The surface this nanobody covers is a patch of helix and adjoining loop on a KTSC domain-containing protein from Weissella. Leucines and aromatic rings make up much of it, with acidic side chains alongside. Every structure here is a predicted complex, and every effect on binding is computed from those models rather than measured.

The target sequence: MEWIPVVSSNLNAIYYDAADSTIYINFKNGTAYAYPNTSIELFNDLLSAPSKGQFHHLYIKHLPYRRIS

The starting nanobody: QVQLVESGGGLVQAGGSLRLSCAASGNSFRRGLMGWYRQTPGSQRELVATINLYILNNAGNTNYVDSVKGRFTISGDNAKNTVYLQMSSLKPEDTAVYYCNLEKLDLRSGKPYEYWGQGTQVTVSS

Residues are numbered sequentially along each chain, not by an antibody scheme. At the start, the binder's CDR1 offers R30 and R31 to the target's acids, E41 and D45. CDR2 runs along the target's N37, L42, Y59 and L63, while CDR3 lies against the helix carrying Q54, F55, L58 and Y59. Each step tries substitutions on the working design, the best one so far.

The first step, L33->F/N58->K, is expected to weaken binding. The binder's L33 in CDR1 rests on the target's L58, and its N58 in CDR2 hydrogen-bonds to the backbone of the target's N37. The variant has no reliable pose. A bulkier ring or the loss of that bond could be responsible, but the pair can't be separated.

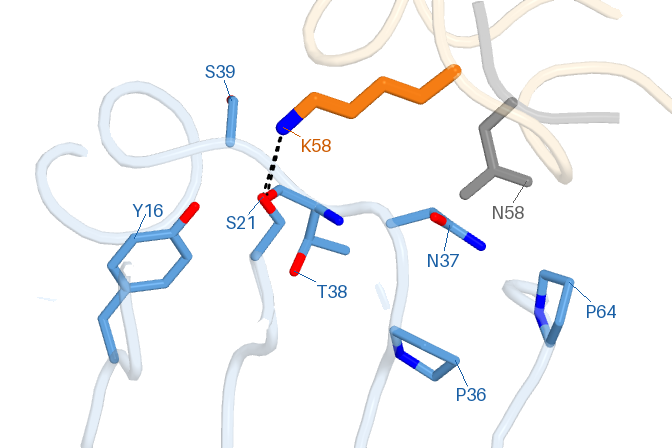
N58->K near the target's N37, T38 and S39, with the old side chain gray, the new one orange and target residues blue. Here and below, any dashes link polar atoms that lie close in one sampled model; the text follows the consensus of the predictions, so the two can differ.

The binder bearing L105->G/L107->S is predicted to engage the target less tightly than the working design does. In CDR3, L105 nestles among the target's Q54, F55, L58 and Y59, while L107 only grazes P50. The model can't place the variant with confidence, plausibly because glycine leaves that largely hydrophobic patch uncovered.

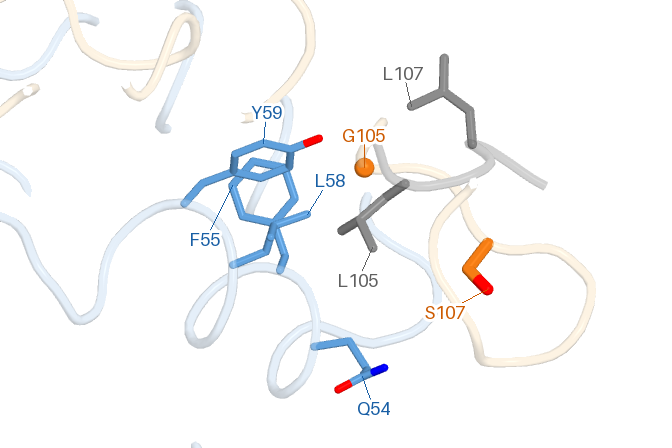
L105->G/L107->S laid onto the earlier design's pose, with the target's Q54, F55, L58 and Y59.

With G32->S/L105->I, the binder outperforms the working design in the predictions, and both substitutions carry forward. Isoleucine keeps leucine's packing partners and its backbone hydrogen bond to the target's Y59, which CDR1's S32 merely brushes, as glycine did. The binder's A59 now touches the target's N37, while its N58 loses the hydrogen bond there. These small shifts don't explain the gain.

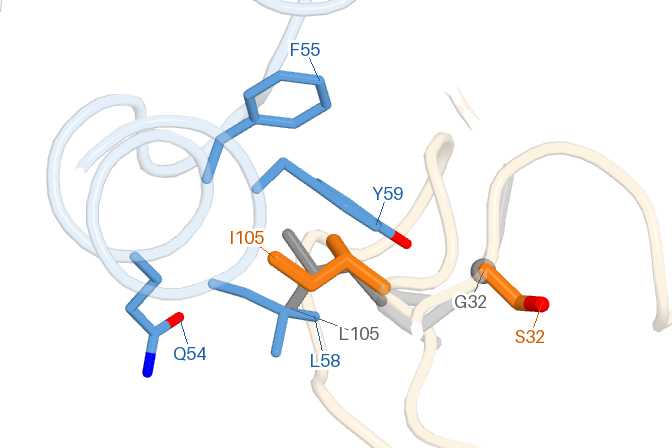
L105->I and G32->S beside the target's Q54, F55, L58 and Y59.

Y54->F is expected to weaken binding sharply. This CDR2 tyrosine lies against the target's L42, D45, F55 and Y59 and hydrogen-bonds to D45. Phenylalanine keeps the ring and drops only the hydroxyl, yet no convincing pose remains. That suggests the bond matters, since a carboxylate beside a ring benefits from a polar partner.

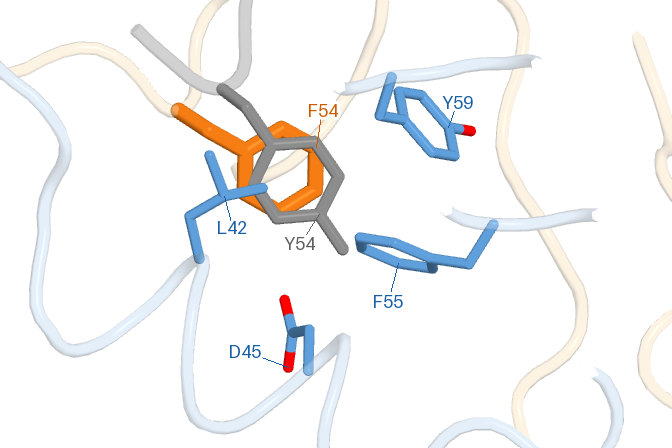
Y54->F among the target's L42, D45, F55 and Y59.

I105->V/G110->S gives a looser predicted grip than the working design has, and an uncertain pose. Valine is a carbon short of isoleucine and may fill the space by the target's F55 and L58 less well. Serine could also constrain CDR3 at G110, which skims the target's P50 and Q54.

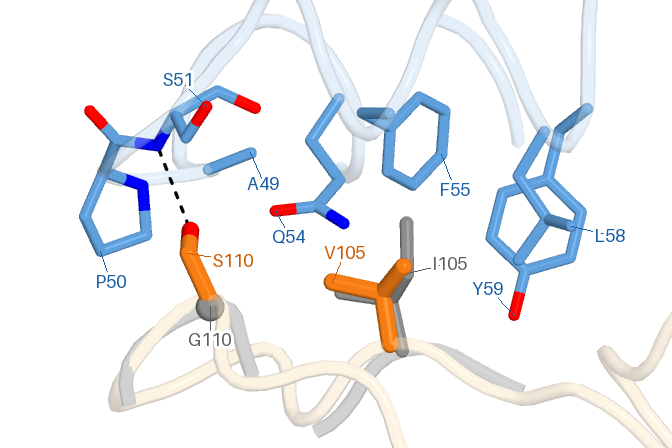
I105->V/G110->S near the target's P50, Q54, F55, L58 and Y59.

The binder bearing Y54->F/I105->V falls far behind the working design in the modelling. It gives up the hydroxyl facing the target's D45, trims the side chain facing L58, and finds no dependable pose. Y54->F is already very costly alone, so this says little about valine.

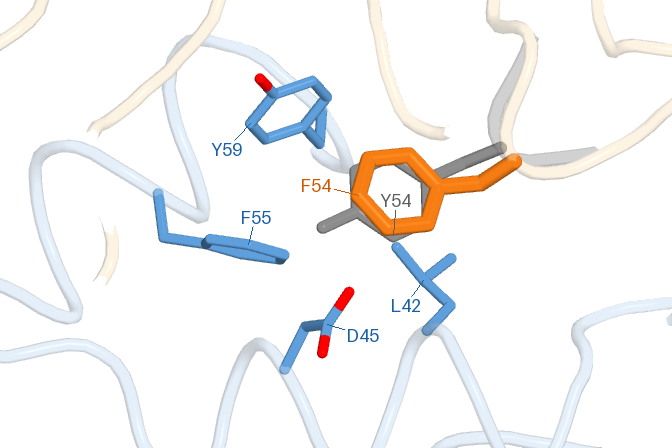
Y54->F with the target's L42, D45, F55 and Y59.

R31->G/P112->L is expected to reduce binding. Glycine keeps the backbone hydrogen bond to the target's Y59 but loses arginine's salt bridges to E41 and D45. In CDR3, L112 only brushes the target's Q54 and L58. The binder's L107 gains a contact with the target's A49, and its A59 leaves N37. The missing charge pairing is the likeliest cause, though it isn't tested alone.

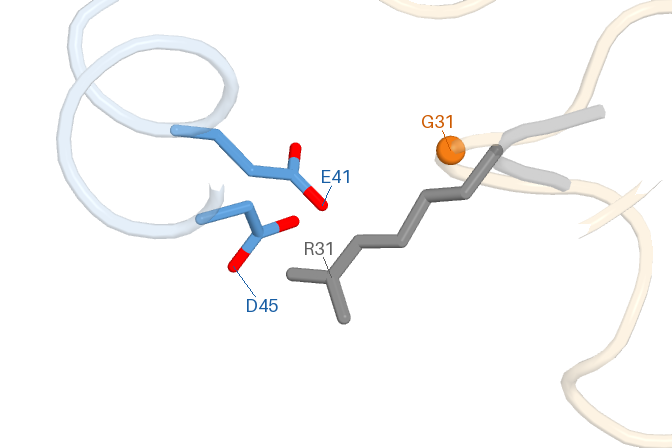
R31->G opposite the target's E41 and D45.

The binder bearing E103->K/R108->V is predicted to hold the target more tightly, and it becomes the working design. Both positions are in CDR3. Lysine leans on the target's L58 as glutamate did, and valine, like arginine, hardly reaches P50. Elsewhere the binder's I55 picks up the target's T38, while its L107 loses F55. No new salt bridge appears, and the contacts don't show which substitution helps.

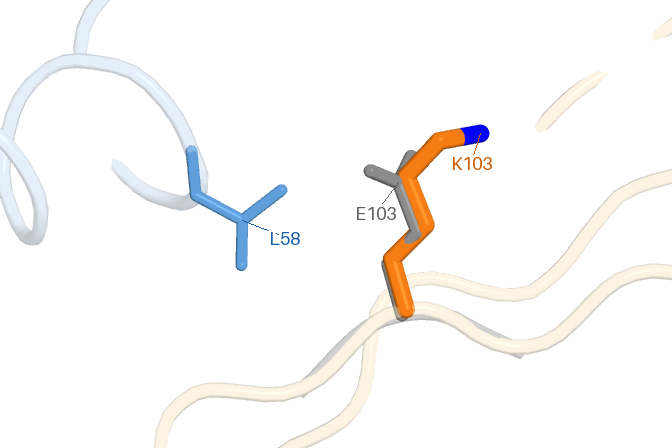
E103->K next to the target's L58.

L33->S/S109->M leaves the binder well behind the working design in the predictions. S33 still touches the target's L58, and CDR3's M109 stays at the fringe near P50. Small, polar serine is probably a poorer partner for a leucine, but the unchanged contacts don't account for so large a drop.

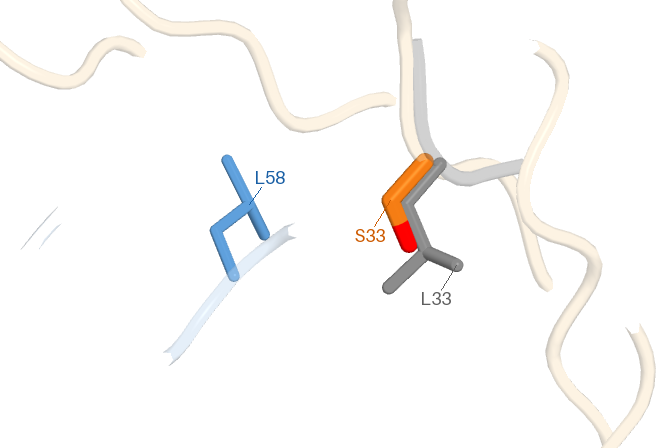
L33->S beside the target's L58.

N52->W is expected to weaken binding greatly. The binder's N52, in CDR2, hydrogen-bonds to the backbone of the target's Y59. Tryptophan is probably too large to take over from that compact amide, and the model no longer settles on a pose.

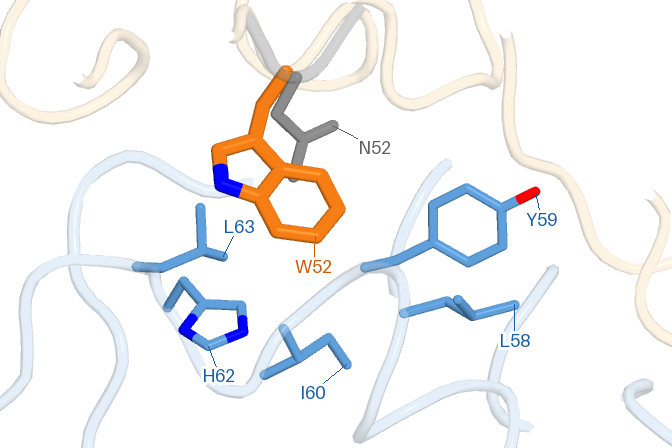
N52->W near the target's L58, Y59, H62 and L63.

The binder bearing I55->L is predicted to engage the target far more tightly, and it takes over as the working design. At this CDR2 position, isoleucine touches the target's T38 and L63. Leucine keeps both and reaches L42 as well, probably because branching one carbon farther out suits this hydrophobic nook. The binder's Y54 also gains packing against the target's E41, and its framework N63 hydrogen-bonds to the backbone of the target's H62.

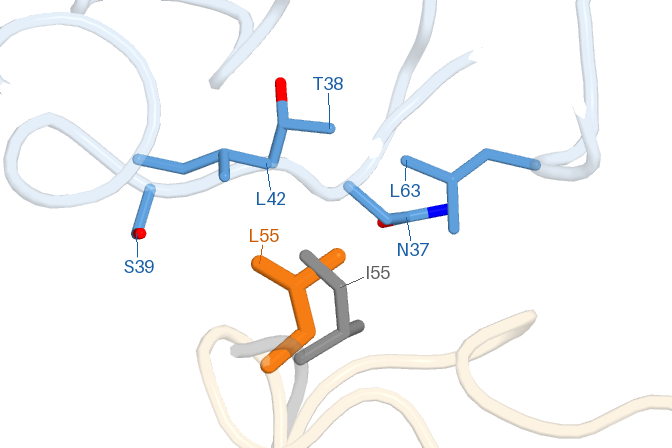
I55->L among the target's T38, L42 and L63.

N52->I/Y54->Q fares much worse than the working design in the modelling, with no trustworthy pose. Isoleucine has no side-chain donor for the backbone of the target's Y59. Glutamine can hydrogen-bond, but lacks a ring to set against the target's L42, F55 and Y59. Either loss might be enough.

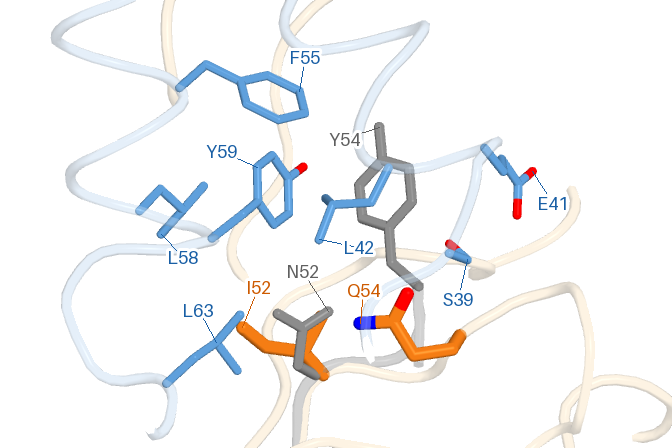
Y54->Q and N52->I laid onto the earlier design's pose, near the target's L42, F55, Y59 and L63.

L56->D is expected to lower affinity. Neither side chain makes lasting contact with the target from this CDR2 position, yet other contacts suffer. The binder's R31 and Y54 lose their salt bridge and packing, respectively, with the target's E41, and its L55 comes away from L42. Aspartate may alter the loop's shape, or bring unwelcome charge near an acidic surface.

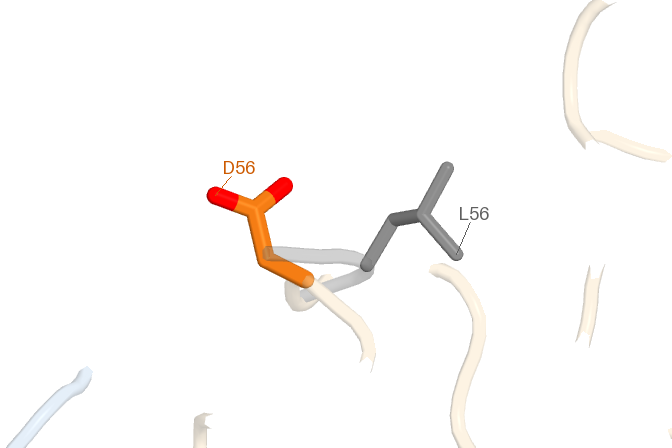
L56->D, with no target residue close enough to be drawn.

The binder bearing R31->Y/Y54->F has a far weaker predicted hold than the working design, and its placement is uncertain. The pair removes both the positive charge serving the target's E41 and D45 and the hydroxyl serving D45. Given the cost of Y54->F alone, tyrosine's own effect at 31 is unknown.

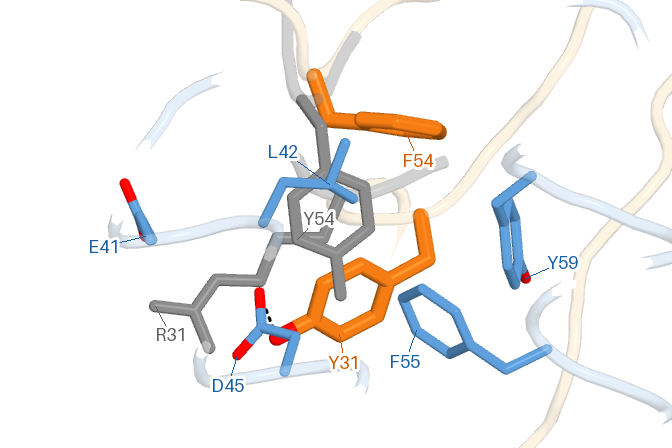
Y54->F and R31->Y by the target's E41, L42, D45, F55 and Y59.

With N52->M, the binder underperforms the working design by a wide computed margin. Methionine trades the hydrogen bond to the backbone of the target's Y59 for packing on L42, Y59 and L63. Meanwhile the binder's L55 loses T38, L42 and L63, as though crowded out of its nook. A salt bridge gained between the binder's R30 and the target's E41 doesn't compensate.

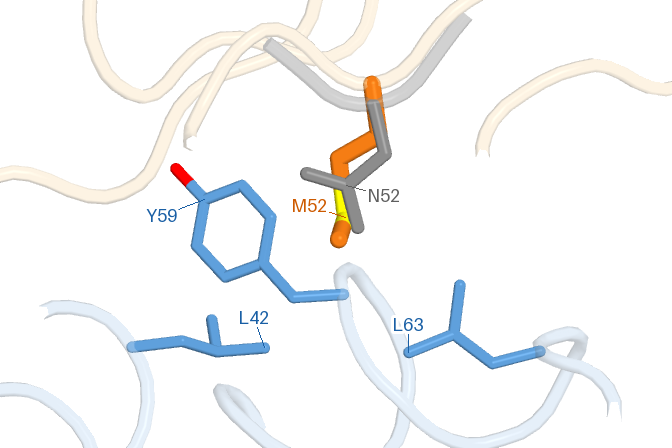
N52->M against the target's L42, Y59 and L63.

Y54->M/N58->Y is expected to weaken binding severely, and it yields no credible pose. Methionine offers neither tyrosine's ring nor its hydroxyl for the target's D45. Tyrosine at 58 replaces an asparagine that, in the working design, again hydrogen-bonds to the backbone of the target's N37. The change at 54 is the stronger suspect, though it isn't isolated.

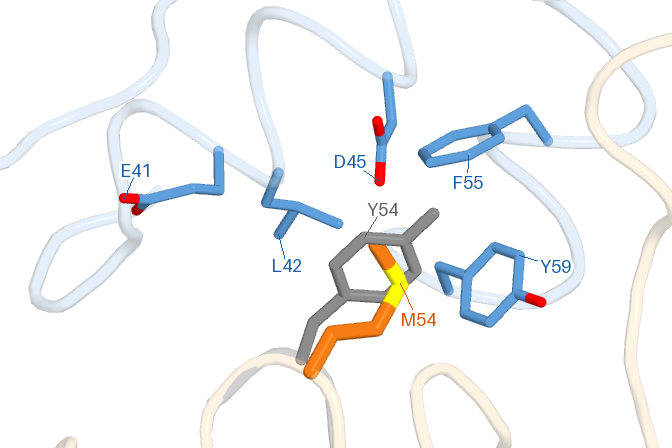
Y54->M among the target's E41, L42, D45, F55 and Y59.

The best design overall carries G32->S/I55->L/E103->K/L105->I/R108->V. It is predicted to bind far better than the starting nanobody, with a confidently modelled interface.

Its sequence: QVQLVESGGGLVQAGGSLRLSCAASGNSFRRSLMGWYRQTPGSQRELVATINLYLLNNAGNTNYVDSVKGRFTISGDNAKNTVYLQMSSLKPEDTAVYYCNLKKIDLVSGKPYEYWGQGTQVTVSS

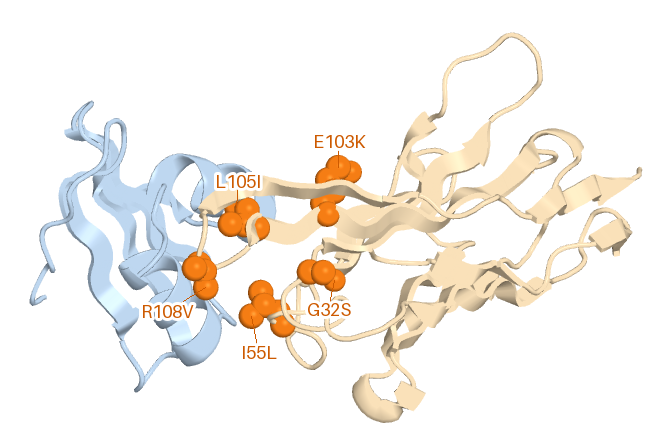
The whole final complex, with the target pale blue, the binder pale orange and side chains that differ from the start as orange spheres.

The predictions favor a binder that fits this target's hydrophobic patches closely and gives its polar groups partners. The clearest evidence is in CDR2: tyrosine at 54 to pack on the target's L42, F55 and Y59 while bonding to D45, compact asparagine at 52 for the backbone of Y59, and leucine at 55 to span T38, L42 and L63.

Paired substitutions give softer support for isoleucine or leucine at the binder's 105, against the target's Q54, F55, L58 and Y59. The same goes for leucine at 33 on the target's L58, arginine at 31 for E41 and D45, and asparagine at 58 for N37. Lysine at 103 and valine at 108 are favored as a pair.

The models argue against removing the hydroxyl at the binder's 54, adding bulk at 52, placing aspartate at 56 and, less certainly, shrinking 105 or dropping the charge at 31.